Tuning a nanobody against a DUF1858 domain-containing protein

The starting design was a nanobody of 126 residues, modelled against a helical, acid-rich surface of a DUF1858 domain-containing protein from Candidatus Shapirobacteria. All structures and binding effects described here were computed, and it would take experiments to confirm them.

Target sequence: MKKEEKLISKDMVIAELVEKYPDLAMVLVEDYGFHCIGCFASGMETLEQGAMVHGMGKEDIKVMIENLNELLMSEKNSGKSKTGN

Starting nanobody: QVQLVESGGGLVQAGGSLRLSCAASGRTSSSLTMGWFRQAQGKEREFVATIRLSRGETYYTNSVKGRFTISRDDATNTVYLQMNSLKPEDTAIYYCAAARVWFPNEYDDPSRYRYWGQGTQVTVSS

Residues are numbered sequentially along each chain, not by an antibody scheme. From the binder's CDR1 loop, Arg27 formed a salt bridge with target Asp23, and Ser31 rested against target Glu70 and Leu71. In CDR2, Arg52 and Arg55 each paired with target Glu66 and Glu70, while Ser54 hydrogen-bonded to the latter. In CDR3, Arg100, Arg112 and Arg114 gathered around target Glu30 and Asp31, and the stretch from Val101 to Pro104 lay across target Asp31, Tyr32, Val63 and Asn67. Each trial altered the running best, beginning with this design, and was compared with it.

The interaction made by the W102Q variant was predicted to lose much of its strength against the running best. Trp102 in CDR3 had made a backbone hydrogen bond to target Asn67, but with glutamine there the binder could not be placed reliably. Since glutamine has the same backbone, the loss suggested that the large ring had helped to shape or seat the loop. Tryptophan stayed.

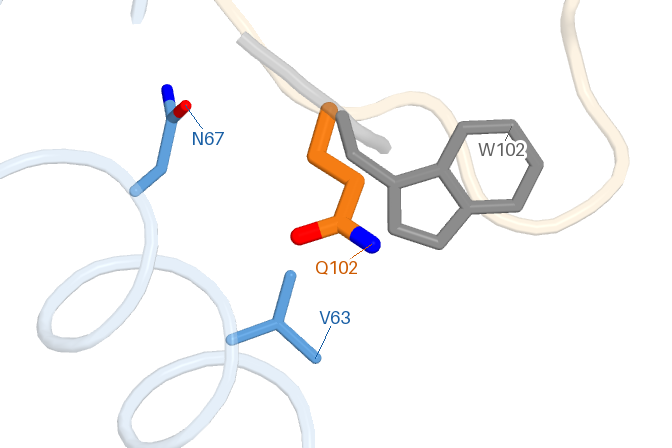
W102Q beside target Val63 and Asn67, with the old side chain in gray, the new one in orange and target residues in blue. Dashes in these pictures mark polar contacts in a single prediction; the discussion ignores those that don't recur across predictions.

Carrying W102F, the binder was expected to attach to the target more firmly. Phenylalanine preserved the backbone hydrogen bond to target Asn67. Elsewhere, binder Arg55 gained packing against target Glu66, and binder Pro104 against target Glu59. A smaller ring may have let the surrounding loops settle closer while keeping the position aromatic. This variant became the running best.

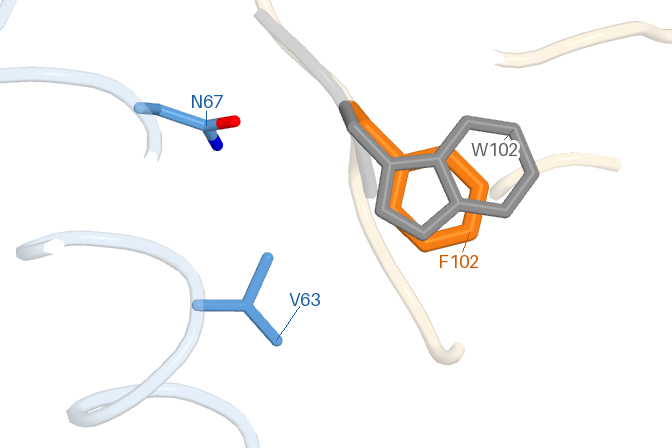
W102F shown with target Val63 and Asn67.

S29Y, when placed in the running best, seemed favorable to predicted binding. Ser29 in CDR1 had only grazed target Leu71 and Ser74, and the tyrosine found no lasting partner. The new contact appeared in CDR3, where Val101 came against target Asp31. The local contacts therefore did not explain the gain. The change was carried forward alongside W102F.

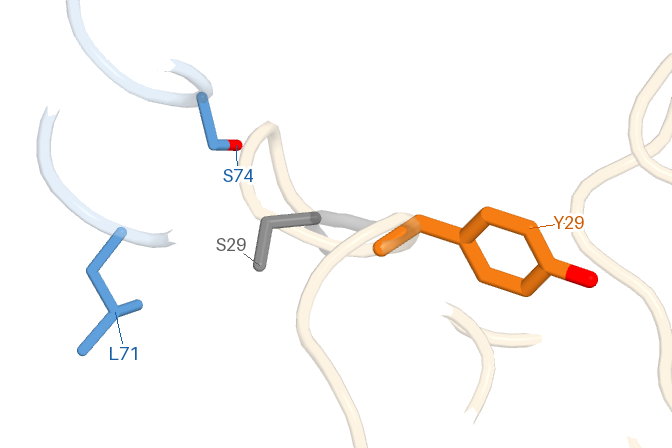
S29Y shown with target Leu71 and Ser74.

With P104L, computed binding weakened. Pro104 in CDR3 had rested on target Val63, and leucine reached both that residue and target Glu59. Proline restricts the backbone in a way that leucine cannot, so the wider reach may have come at the cost of a well-defined loop shape. Proline was retained.

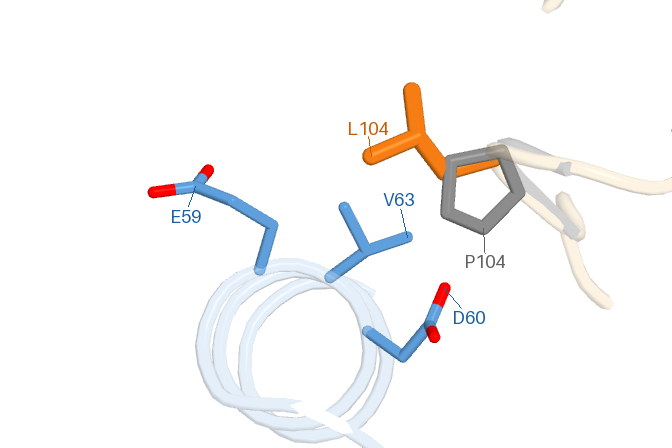
P104L shown with target Glu59, Asp60 and Val63.

After the binder underwent R52Y, its complex with the target was predicted to form less readily. The salt bridges from this CDR2 position to target Glu66 and Glu70 gave way to hydrogen bonds with target Glu66 and Asn67. Binder Leu32 gained contact with target Asn67, Glu70 and Leu71, but binder Ser31, Ser54 and Arg55 each lost packing. A neutral hydroxyl was probably a poor substitute for a positive charge between two carboxylates, and the change was dropped.

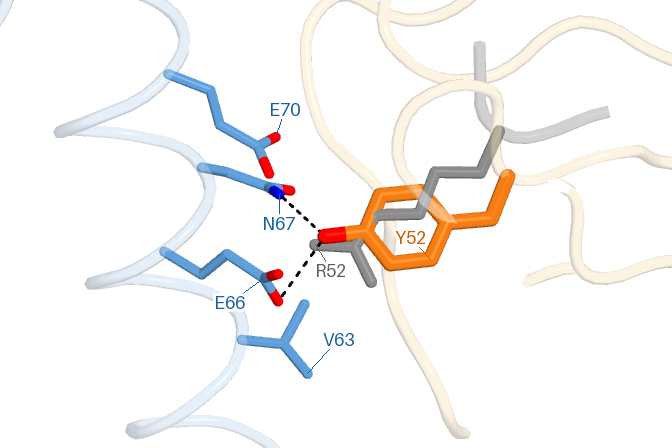
R52Y shown with target Val63, Glu66, Asn67 and Glu70.

The modelled interface after R27E was plausibly about as stable as before. In the running best, Arg27 of CDR1 no longer paired with target Asp23 and merely brushed target Ser74, Ser78 and Lys80. Glutamate made no persistent contact. That even a charge reversal mattered so little suggested a position at the fringe of the interface. The running best kept its arginine.

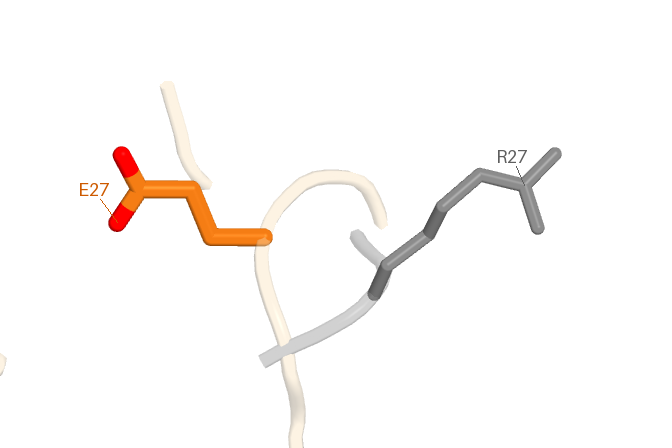
R27E with the old binder laid onto the new pose, where no target residue is near enough to be drawn.

The interaction made by the R114Q variant lost predicted strength against the running best. Arg114 in CDR3 had been only loosely in touch with target Glu30 and Asp31. Glutamine formed a hydrogen bond to that aspartate, while binder Asn105 lost its bond to target Asp60. Opposite charges attract without close contact, so the arginine may have contributed more than its light touch implied. It was left in place.

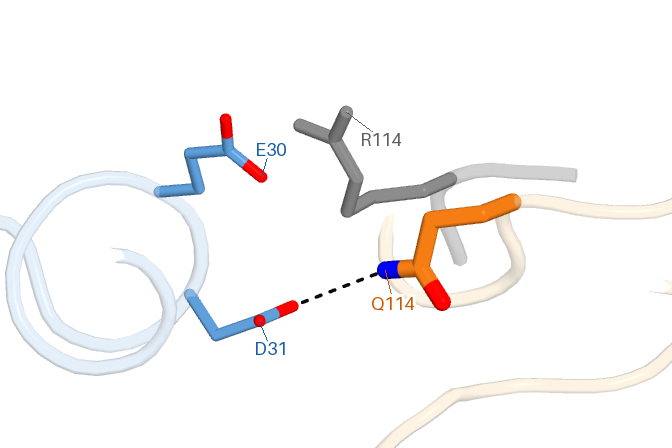
R114Q shown with target Glu30 and Asp31.

Carrying S31T+F102L+F103R, the binder was expected to attach far less firmly. Beforehand, its Ser31 had lain against target Leu71, its Phe102 had made the backbone bond to target Asn67, and its Phe103 had covered target Asp31 and Tyr32. The variant had no dependable placement from which to read new contacts. Removing two neighboring rings from CDR3 was a plausible cause, although this trial could not separate the three changes. None was kept.

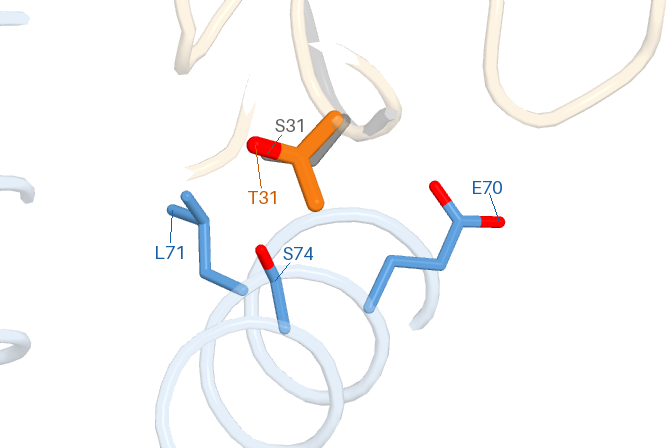
S31T shown with target Glu70, Leu71 and Ser74, with the variant laid onto the earlier design's pose.

F102Y, when placed in the running best, appeared unfavorable to computed binding. Tyrosine retained the backbone hydrogen bond to target Asn67 and added packing against target Val63, so the contacts offered no clear reason for the decline. One possibility was that its hydroxyl lost access to water without gaining a partner. Phenylalanine stayed, having fared better at this CDR3 position than either the larger tryptophan or the more polar tyrosine.

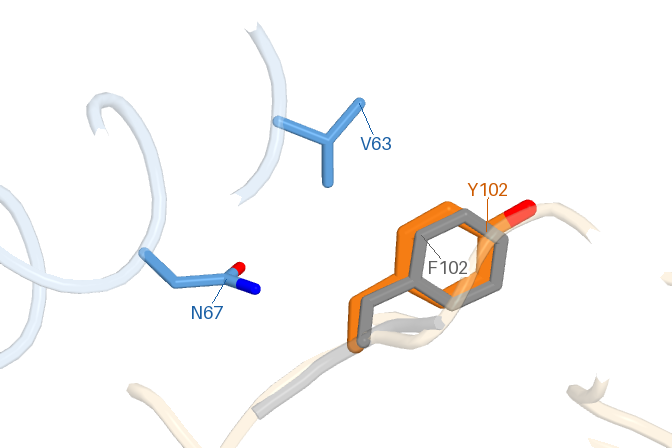
F102Y shown with target Val63 and Asn67.

With F103S, predicted binding weakened sharply. The ring of Phe103 in CDR3 had lain against target Asp31 and Tyr32, whereas serine held on to nothing. The binder shifted on the target, and its Arg55 lost packing against target Glu66. The ring probably served as an anchor, offering the target's tyrosine a broad nonpolar surface that a small hydroxyl side chain could not supply. The change was discarded.

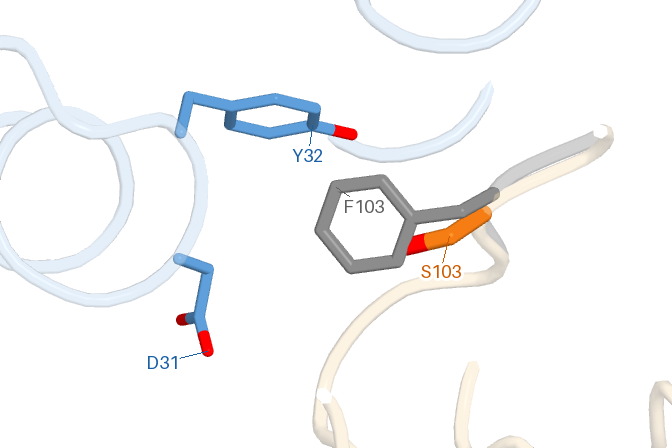
F103S shown with target Asp31 and Tyr32.

After the binder underwent S30K+R52K+V101T, its complex was predicted to form much less readily. Its Ser30 had skimmed target Ser74, its Arg52 had bridged target Glu66 and Glu70, and its Val101 had nestled among target Asp31, Tyr32 and Asn67. No trustworthy arrangement emerged for the variant. Lysine keeps arginine's charge but lacks its broad hydrogen-bonding group, and threonine puts a hydroxyl where valine has a methyl. Either could have hurt, as could the new lysine in CDR1, and all three changes were set aside.

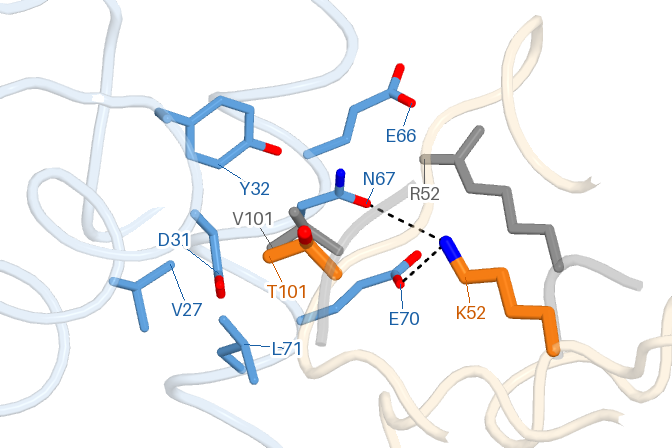
V101T and R52K shown with target Val27, Asp31, Tyr32, Glu66, Asn67, Glu70 and Leu71.

The modelled interface after R55L was plausibly far less stable. Arg55 in CDR2 had lain along target Glu66 and formed salt bridges with both it and target Glu70. Leucine made no stable contact, and binder Ser54 also lost its packing against target Glu70. Binder Tyr29 picked up target Leu71, apparently too little to compensate. As at position 52, these acids seemed to call for a positive partner, and arginine remained.

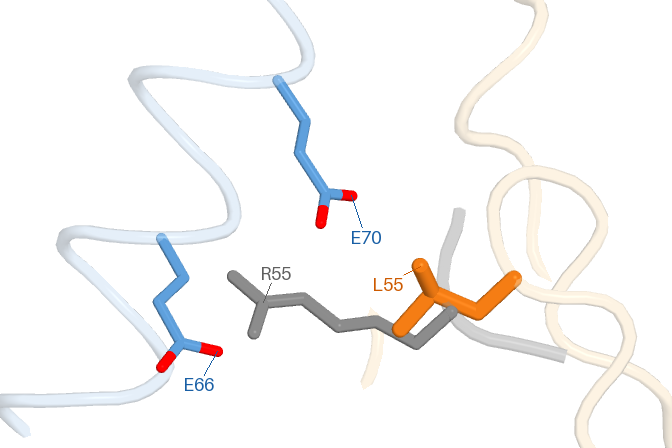
R55L shown with target Glu66 and Glu70.

The interaction made by the R114K variant roughly kept the predicted strength of the running best. Lysine, like arginine, only lightly touched target Glu30 and Asp31. Set beside the loss with neutral glutamine, this suggested that positive charge mattered more here than the exact shape of the side chain. With no gain, the running best was unchanged.

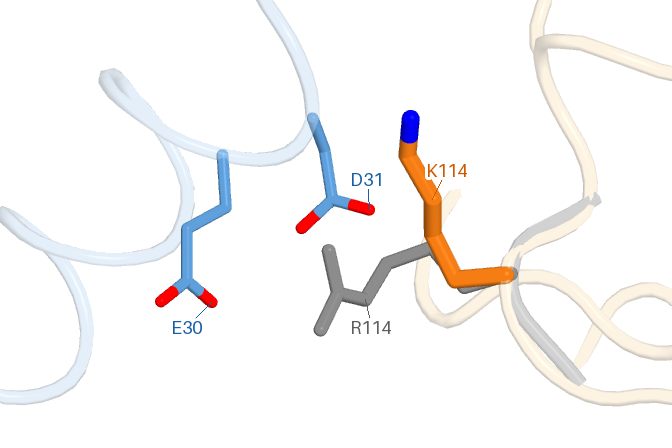
R114K shown with target Glu30 and Asp31.

Carrying R100Y, the binder was expected to hold the target much less firmly. Arg100 in CDR3 had formed salt bridges with target Glu30 and Asp31, and the tyrosine leaned on target Leu71 instead. Binder Arg114 gained packing and a salt bridge with target Asp31, but that did not rescue the design. Direct charge pairing from position 100 appeared hard to replace, and the change was not kept.

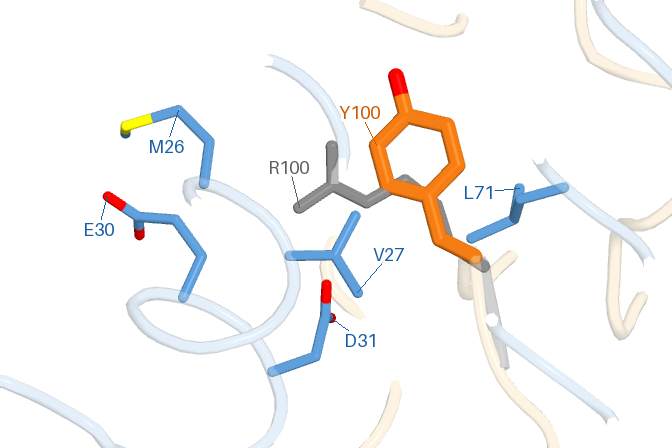
R100Y shown with target Met26, Val27, Glu30, Asp31 and Leu71.

S31V+S54K+N105F, when placed in the running best, seemed favorable to predicted binding. In CDR1, Val31 gave up the serine's contact with target Leu71. In CDR2, Lys54 still lay against target Glu70, but hydrogen-bonded to target Ser74 in place of that glutamate. In CDR3, Phe105 exchanged the asparagine's hydrogen bond to target Asp60 for packing against target Glu59 and Asp60.

The binder also shifted. Its Tyr29 gained a backbone hydrogen bond to target Ser74 and contact with target Glu75 and Ser78, while its Arg52 lost the salt bridge to target Glu70. Broader packing at both ends of the site may have outweighed the losses, though no single change could be credited. All three were carried forward.

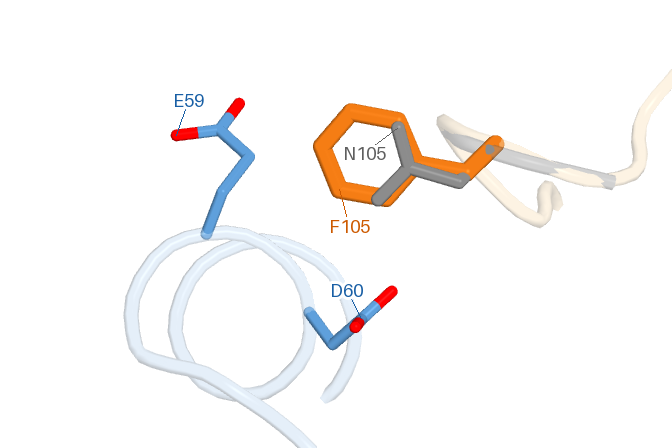
N105F shown with target Glu59 and Asp60.

With Y29F+S30N+L32Y, all in CDR1, computed binding weakened greatly. Phe29 only grazed target Ser74, losing the tyrosine's backbone bond and its packing against target Ser74, Glu75 and Ser78. Asn30, like the serine before it, stayed marginal. Binder Leu32 had rested on target Asn67, Glu70 and Leu71; its replacement kept the latter two and added hydrogen bonds to target Ser74 and the backbone of target Glu70. Binder Arg100 also lost packing against target Glu30. The bulkier residue at position 32 may have displaced position 29, but the changes were not tested separately. They were dropped together.

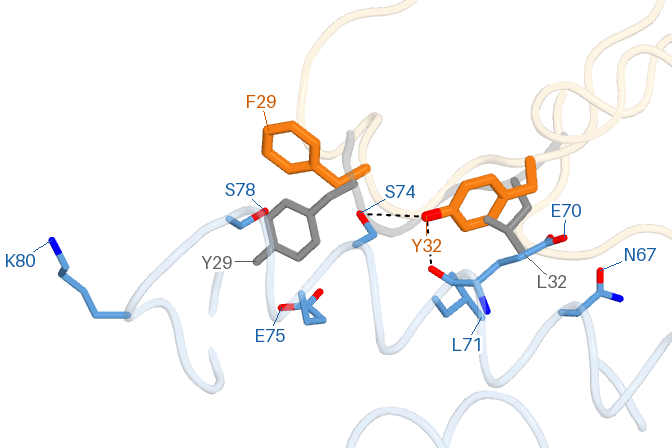
L32Y and Y29F shown with target Asn67, Glu70, Leu71, Ser74, Glu75, Ser78 and Lys80.

The best design overall carried S29Y+S31V+S54K+W102F+N105F. It was predicted to bind far better than the starting nanobody, and its interface was modelled with confidence.

Final nanobody: QVQLVESGGGLVQAGGSLRLSCAASGRTYSVLTMGWFRQAQGKEREFVATIRLKRGETYYTNSVKGRFTISRDDATNTVYLQMNSLKPEDTAIYYCAAARVFFPFEYDDPSRYRYWGQGTQVTVSS

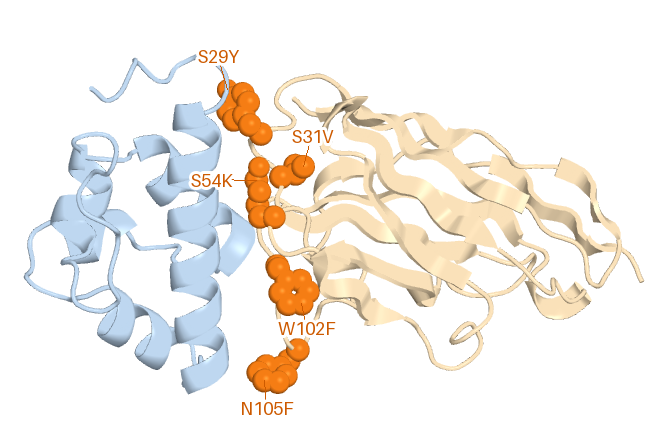
The whole final complex, with the target in pale blue, the binder in pale orange and the side chains that differ from the start as orange spheres.

Taken together, the predictions favored positive side chains facing two acidic patches on the target. Binder Arg52 and Arg55 served the patch at target Glu66 and Glu70. Binder Arg100 served target Glu30 and Asp31, supported by Arg112 and by either arginine or lysine at position 114. Between the patches, the predictions favored a nonpolar stretch of CDR3: Val101 and Phe103 against target Asp31 and Tyr32, phenylalanine at 102 beside target Asn67, and proline at 104 on target Val63. Binder Tyr29, Leu32, Lys54 and Phe105 extended the contact, although only Tyr29 among them was tested alone.

The changes to avoid, by these predictions, were those that neutralized binder positions 52, 55, 100 or 114, put polar side chains at 102 or 103, or traded Pro104 for leucine. Added hydrogen bonds or packing did not by themselves make a better design, particularly when they cost a well-placed charge.